A methionine on a helix of the target, a SpoIIAA-like protein, offers its flexible, nonpolar side chain to an 85-residue helical minibinder.

The target sequence is: MYKIEKKNYGYKITFEGLLQEEEVKEWVEKSRKVLDSAPPSFGVLVDMRLMDPLPPELQKYIEEGQRLYKEKGMSRSVVVLRSAVTKMQFQCIAKKTGIYDWERYIDASSIVNWEKIALNWIINSIDPDK

The starting binder is: QEFTPEEVGRLAEDYGLSPEEKREFFREAGREMVTERLREEARRRGLVFRLAEEVAEYPEEVEELMERMMRYAEEAAAERERRRQ

In silico complex, binder last:
């Protein structure tokens, strides 16, 4: 399942479970509509703590979504997750789409205050990787 | 337990990871595997186990798993190259 929430900093996206092709395609189209009213620059928090590894055939739709968000004004993003495999998958996608340098990855299994750290990156440019 | 060292090695080849990317991925996957083994052992002994970073680090076990993943990735790459010739 997916969810898109408008926030003061931009958007919060949640992915949960084993994503289905129809769900990811719908997420892209819903994002296109939501982003028509986006500010010129905004941040994104992606909550993937409960997401299963991405089926390889769905990668192209995630790439399409990332390119859409970048085109519409996404500046900084943070991905929150619990799996090394999911992290590797999304890092590879981010490198292909050109958002990797401004995206950060937080392992919620070892970082209790992950939301504060994520928002500091998105809002205040406080880099968790420094 | 979701992935074996062999499966992690295969994923690294399927995604075409660079040597630096493999080291990061294998270290993190290895830490997850060690943590899961510690959780299982604690449960078997009836001990409370925490996932926090204060869990004793086991660098030798993580390094062992990283080496297994690297060897499997190298073998998979060599096998793929032989089939292309």
């Amino acid at each position: 399942m997916y969810k898109i929430e408008k926030k003061n900093y931009g958007y919060k996206i949640t992915f949960e479970g084993l994503l289905q092709e129809e769900e990811v395609k719908e997420w892209v189209e819903k994002s296109r509509k939501v982003l028509d009213s986006a500010p010129p620059s905004f941040g994104v928090l992606v909550d993937m703590r409960l997401m299963d590894p991405l089926p390889p055939e769905l990668q192209k739709y995630i790439e399409e979504g990332q390119r859409l968000y970048k085109e519409k004004g996404m500046s900084r993003s943070v991905v929150v997750l619990r799996s090394a495999v999911t992290k590797m998958q999304f890092q590879c996608i981010a490198k292909k789409t050109g958002i990797y340098d401004w995206e950060r990855y937080i392992d919620a299994s070892s970082i209790v205050n992950w939301e504060k750290i994520a928002l500091n990156w998105i809002i205040n440019s406080i880099d968790p990787d420094k | 337990q979701e992935f074996t060292p062999e499966e992690v090695g295969r994923l690294a080849e399927d995604y075409g990871l660079s040597p630096e990317e493999k080291r990061e991925f294998f270290r993190e996957a290895g830490r997850e595997m060690v943590t899961e083994r510690l959780r299982e052992e604690a449960r078997r002994r009836g001990l409370v186990f925490r996932l926090a970073e204060e869990v004793a680090e086991y660098p030798e076990e993580v390094e062992e798993l990283m080496e297994r993943m690297m060897r499997y990735a190298e073998e998979a790459a060599a096998e793929r190259e032989r089939r292309r010739q």

That methionine, Met88, forms a hydrophobic patch with the target's Ala84 and Val85, bordered by Lys87, Gln89, Gln91 and Lys95. All structures and binding outcomes here come from prediction, and none from measurement. Each step edits the baseline, the best binder so far.

The first step makes the edits Phe25Tyr and Glu28Asp in the binder's second helix. Phe25 lies against the target's Ala84, Val85 and Met88, while Glu28 forms a salt bridge with its Lys87. The likely effect is that predicted binding gets far weaker, and the baseline stands. No reliable bound arrangement emerges. A hydroxyl may be costly to bury in a nonpolar patch, but the effects of the edits cannot be separated.

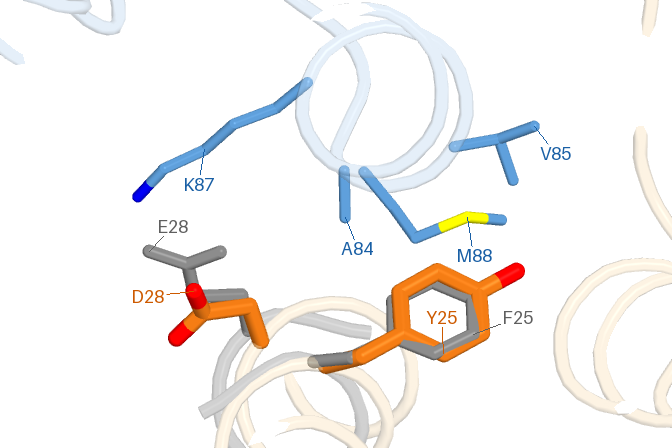
Phe25Tyr and Glu28Asp, with old side chains gray, new ones orange, and the target's Ala84, Val85, Lys87 and Met88 blue. Each close-up shows one of several predicted models, with close polar atoms joined by dashes; the text follows the consensus of the predictions, so the two can differ.

Next come Glu32Gln and Leu47Arg. Glu32, on the second helix, hydrogen-bonds to the target backbone at Ala84; Leu47, in a loop, has no lasting contact. The pair seems favorable to modelled binding and enters the baseline. Gln32 keeps the bond, adds another to the backbone of the target's Arg82, and rests against Ser83 and Ala84. An amide both donates and accepts hydrogen bonds, which may help, although Arg47 could contribute without a steady partner.

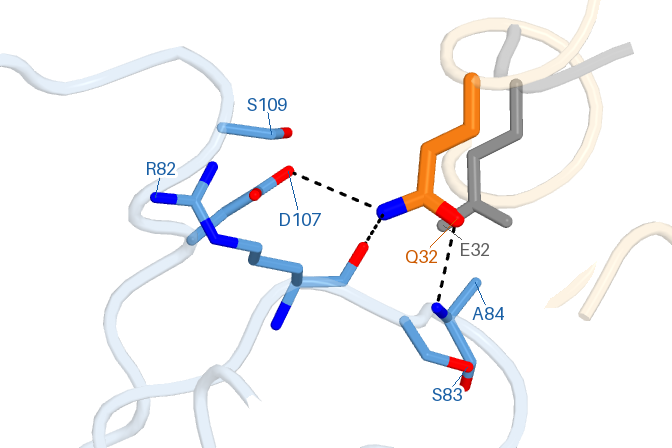
Glu32Gln beside the target's Arg82, Ser83 and Ala84.

Glu28Asp is then paired with Leu51Arg. Glu28 bridges to the target's Lys87, and Leu51, on the third helix, touches its Ser110. This variant gains predicted affinity and becomes the baseline. Both new residues keep the old partners, while Gln32 loses its recently added contacts, so the contacts do not explain the gain.

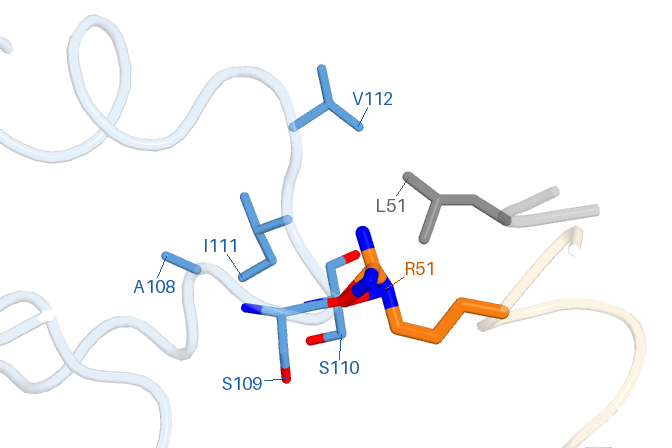
Leu51Arg beside the target's Ser109 and Ser110.

Phe3Met and Arg51Thr alter separate parts of the interface. Phe3, in the binder's opening loop, covers the target's Pro53 and Val85, and Arg51 meets its Ser110. The expected effect is weaker binding, and neither edit is kept. Met3 only grazes Val85, and the binder's Glu24 loses a salt bridge to the target's Lys87. Thr51 retains Ser110 and hydrogen-bonds to the backbone of neighboring Ser109, apparently too little compensation.

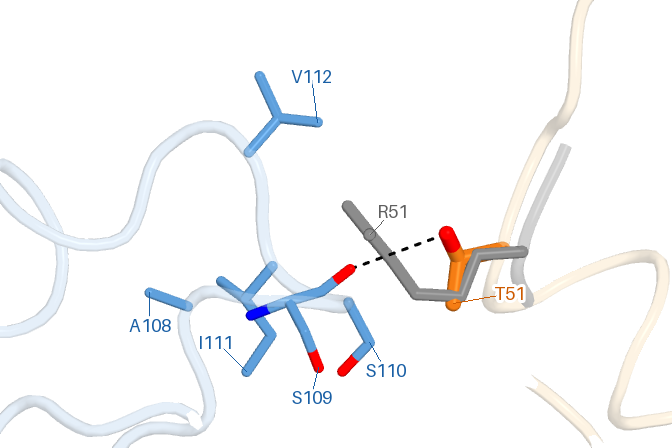
Arg51Thr with the target's Ser109 and Ser110.

The next step combines Tyr15Phe and Glu21Ile. Tyr15, on the first helix, lies against the target's Met88 and Gln89 and hydrogen-bonds to the latter; Glu21, on the second, pairs with the target's Lys95. These edits appear highly unfavorable to predicted binding and are discarded. The binder cannot be placed with confidence. Each edit removes a polar group that had a partner, and either loss could matter.

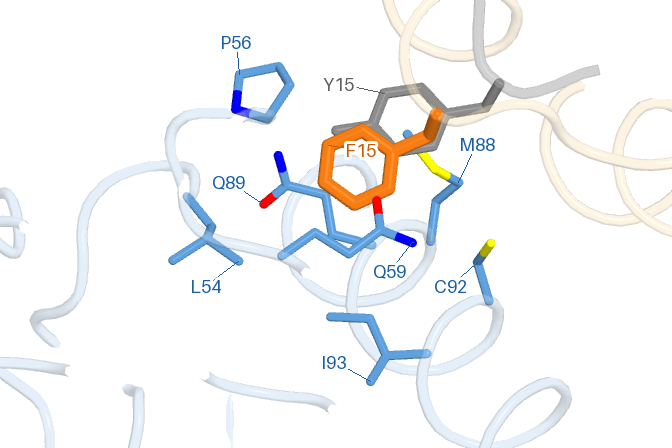
Tyr15Phe near the target's Met88, Gln89 and Cys92.

Arg39Gln arrives with Arg51Leu. Arg39, on the second helix, just brushes the target's Ser109, and Arg51 rests on Ser110. The variant loses computed affinity and is set aside. Gln39 has no stable contact, while Leu51 touches both serines. Arginine may suit this polar loop better than leucine does, though the contacts alone give no clear reason.

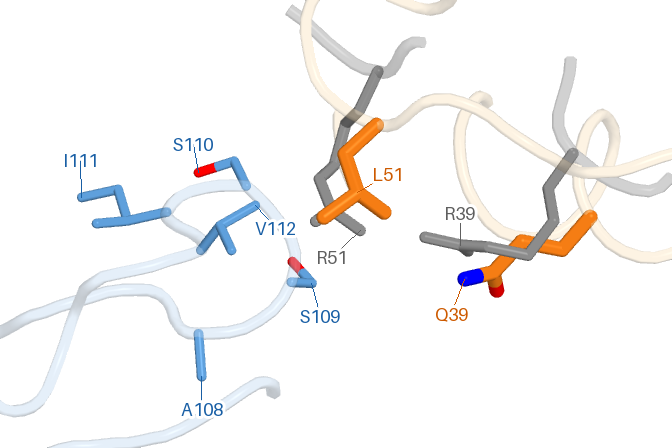
Arg51Leu and Arg39Gln around the target's Ser109 and Ser110.

Tyr15Leu and Asp28Glu replace the ring that meets the target's Met88 and Gln89 and lengthen the acid paired with its Lys87. Binding is predicted to weaken, so the baseline stays. The binder shifts: Leu15 touches the target's Met88 and Cys92, Glu28 touches Ala84, and the binder's Leu11 moves from Val85 to Gln89. Binder positions 21, 24 and 28 all lose their salt bridges, although Gln1 and Val8 find new contacts. Tyrosine's ring and hydroxyl may help hold the binder in register.

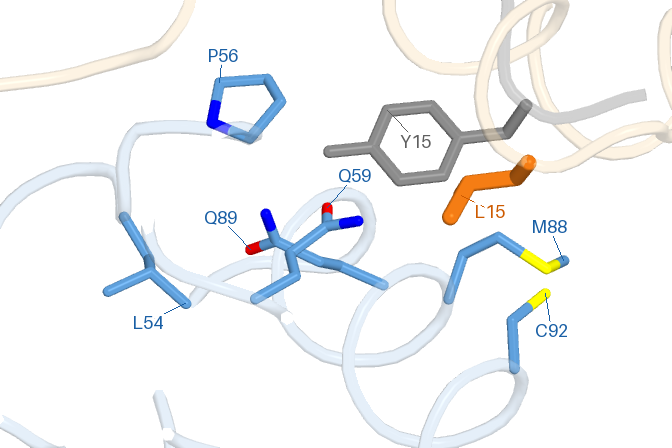
Tyr15Leu near the target's Met88, Gln89 and Cys92.

Phe3Leu and Glu24Asp follow. Phe3 covers the target's Pro53 and Val85, while Glu24, on the second helix, bridges to its Lys87 and hydrogen-bonds to Gln91. The pair seems inconsequential for modelled binding and is not adopted. Leu3 keeps only Val85, and the shorter Asp24 holds neither partner, which suggests that the lost contacts are dispensable in this setting.

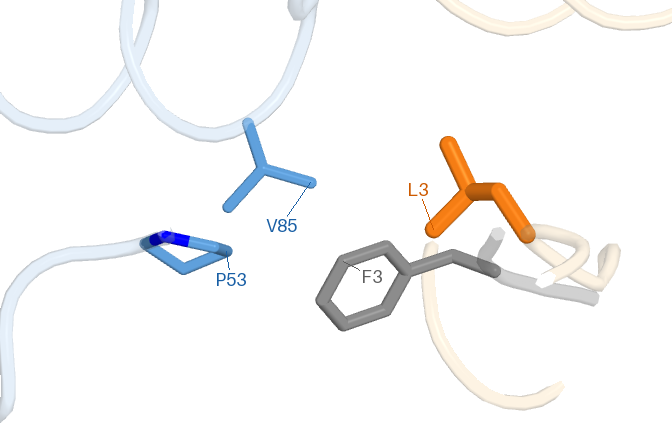
Phe3Leu beside the target's Pro53 and Val85.

Gln32Glu and Thr35Gly both fall in the second helix. Gln32 bonds to the target backbone at Ala84, and Thr35 has no regular partner. The variant gains predicted affinity, and both edits are carried forward. Glu32, the starting residue restored, keeps the same bond, and Gly35 makes no lasting contact. The gain is unexplained by these contacts, but it argues against any need for an amide at position 32.

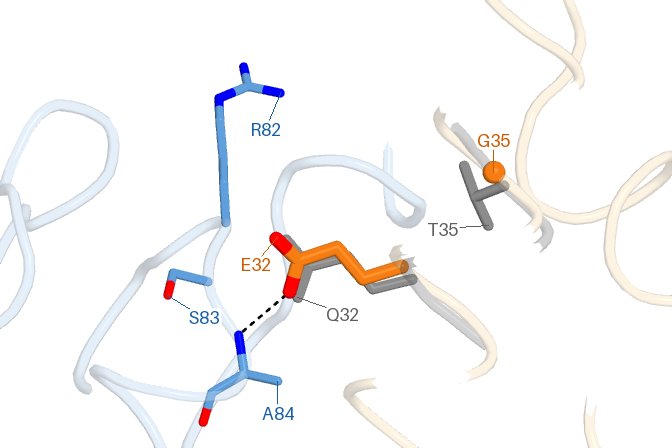
Gln32Glu and Thr35Gly near the target's Arg82, Ser83 and Ala84.

Asp28Glu is now combined with Arg51Thr. In this baseline Asp28 touches the target's Ala84 and pairs with Lys87, while Arg51 spans its Ser109 and Ser110. The likely effect is weaker computed binding, and the edits are dropped. Glu28 keeps the salt bridge but leaves Ala84, Thr51 disengages, and the binder's Glu24 loses its bond to the target's Gln91. The shorter acid may fit more snugly, or arginine's reach may matter, or both.

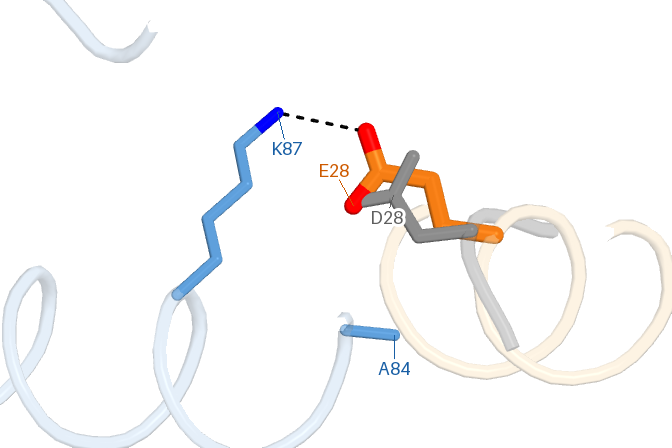
Asp28Glu with the target's Ala84 and Lys87.

Phe25Leu and Arg51Trp change the residue over the target's Ala84, Val85 and Met88 and the one along its serine loop. Together they appear strongly unfavorable to predicted binding, and the baseline holds. There is no dependable model of the complex to inspect. A smaller side chain on the patch and a bulky ring at the loop are both plausible causes.

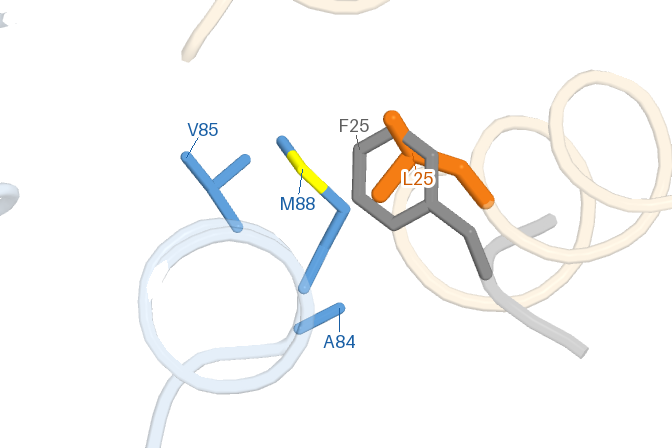
Phe25Leu with the target's Ala84, Val85 and Met88.

Phe3Leu and Phe25Trp edit the phenylalanines that share the target's Val85, with Phe3 also reaching Pro53 and Phe25 reaching Ala84 and Met88. The variant loses a great deal of modelled affinity and is not kept. Leu3 retains its partners; Trp25 covers Val85 and Met88 and hydrogen-bonds to the Ala84 backbone. The binder's Leu11 moves from Val85 to the target's Pro56, Gln1 and Asp14 gain contacts, and Glu24 loses its polar links. Since Leu3 was tolerated earlier, the larger indole is the likelier source of disruption.

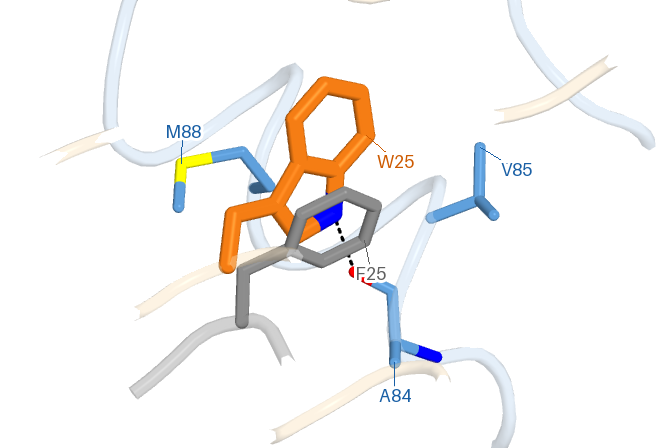
Phe25Trp with the target's Ala84, Val85 and Met88.

Phe3Leu next accompanies Glu24Gln, replacing the ring on the target's Pro53 and Val85 and the acid linked to its Lys87 and Gln91. Binding is expected to be neither stronger nor weaker, and the baseline is unchanged. Leu3 touches only Val85. Neutral Gln24 keeps the Gln91 hydrogen bond but gives up the salt bridge, perhaps cheaply because the binder's Asp28 still pairs with that lysine.

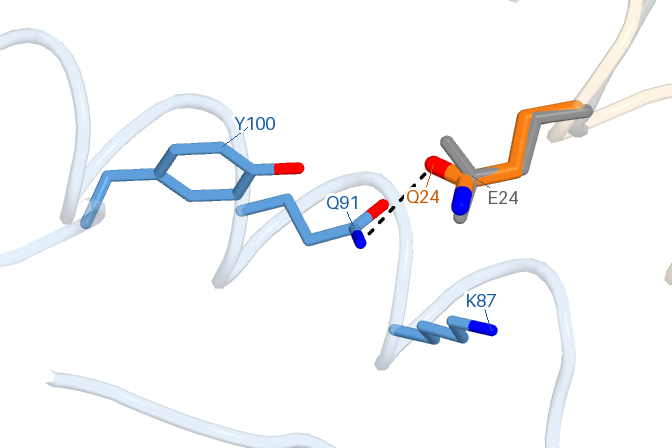
Glu24Gln among the target's Lys87, Gln91 and Tyr100.

Another step joins Phe3Leu to Phe25Leu, exchanging the rings over the target's Pro53, Ala84, Val85 and Met88 for branched side chains. This seems very unfavorable to computed binding and is set aside. Both leucines keep the old partners, and the binder's Val8 and Glu32 gain contacts, but its Leu11 leaves Val85 and its Glu24 releases Lys87 and Gln91. Given the earlier tolerance of Leu3, position 25 probably needs phenylalanine's flat shape as well as its hydrophobicity.

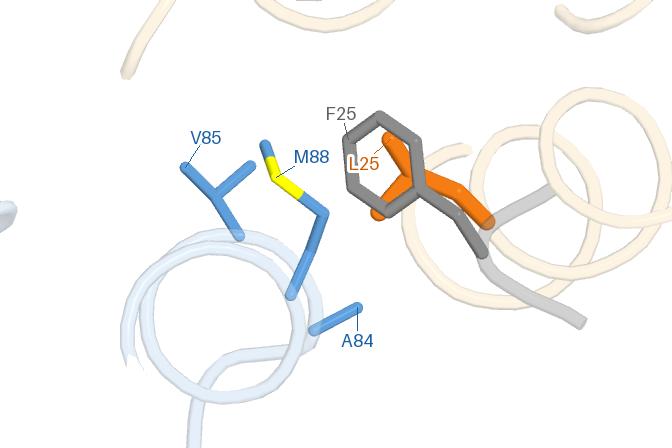
Phe25Leu beside the target's Ala84, Val85 and Met88.

Leu17Met is tried with Arg51Leu. Leu17, in the loop after the first helix, touches the target's Met88, and Arg51 lies along its Ser109 and Ser110. The variant suffers a large loss of predicted affinity and is discarded. The new side chains meet the same partners, so the contacts leave the loss unexplained. Methionine's flexibility or the removal of arginine's charge could be involved.

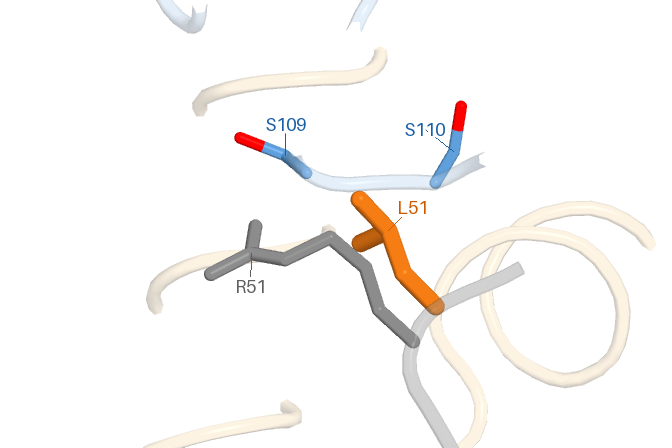
Arg51Leu beside the target's Ser109 and Ser110.

Gly16Glu and Val48Pro alter binder loop residues with no sustained target contact. The likely effect is that modelled binding stays about the same, and neither is retained. The new residues also lack steady partners, and these loops apparently accept less backbone freedom.

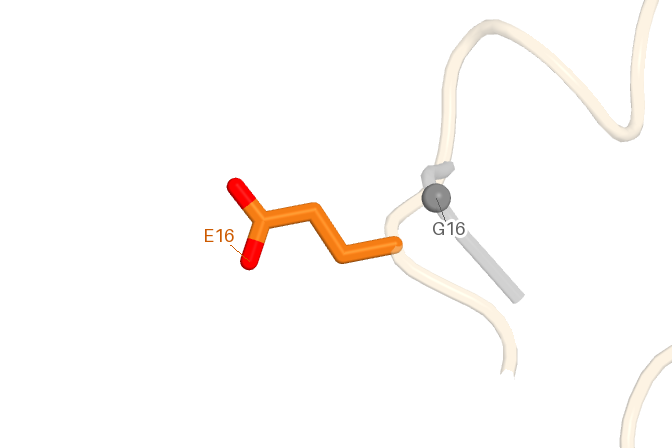
Gly16Glu, with no target residue near enough to draw.

Arg43Glu and Glu81Ala change charges on the binder's second and fourth helices, at positions that do not engage the target. They seem inconsequential for predicted binding, and the baseline remains. Neither new residue forms a lasting contact, so these charges probably lie too far from the interface to matter much.

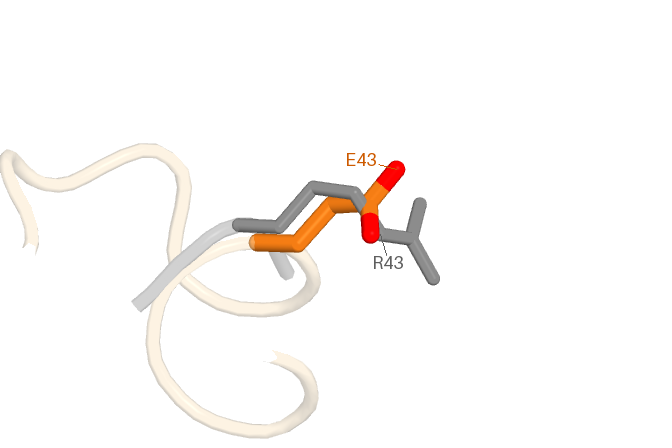
Arg43Glu, with no target residue within drawing range.

The best design overall is the baseline established by Gln32Glu and Thr35Gly. It differs from the start by Glu28Asp, Thr35Gly, Leu47Arg and Leu51Arg, and is predicted to bind far better, through a confidently modelled interface.

Its sequence is: QEFTPEEVGRLAEDYGLSPEEKREFFRDAGREMVGERLREEARRRGRVFRRAEEVAEYPEEVEELMERMMRYAEEAAAERERRRQ

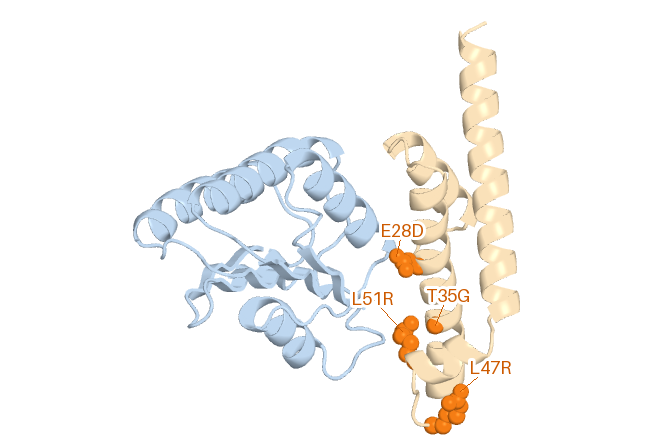
The whole final complex, with the target pale blue, the binder pale orange, and side chains that differ from the start as orange spheres.

The predictions favor a closely fitted nonpolar cover for the target's Ala84, Val85 and Met88, supplied by the binder's Phe25 with Phe3, Leu11, Tyr15 and Leu17. Position 3 can accept leucine, whereas every variant with tyrosine, leucine or tryptophan at 25 fares far worse. Around this core they favor tyrosine at 15 to bond with the target's Gln89, glutamate at 21 for Lys95, the short aspartate at 28 for Lys87, a hydrogen-bonding side chain at 32 for the Ala84 backbone, and arginine at 51 along Ser109 and Ser110. Binder position 24 is more forgiving, and Gly35 and Arg47 accompany gains without steady contacts.

Because the edits come in pairs, these individual preferences remain inferences. Within that limit, the predictions counsel against reshaping Phe25, stripping the polar groups from positions 15 and 21, placing methionine at 3 or 17, or trading Arg51 for leucine, threonine or tryptophan.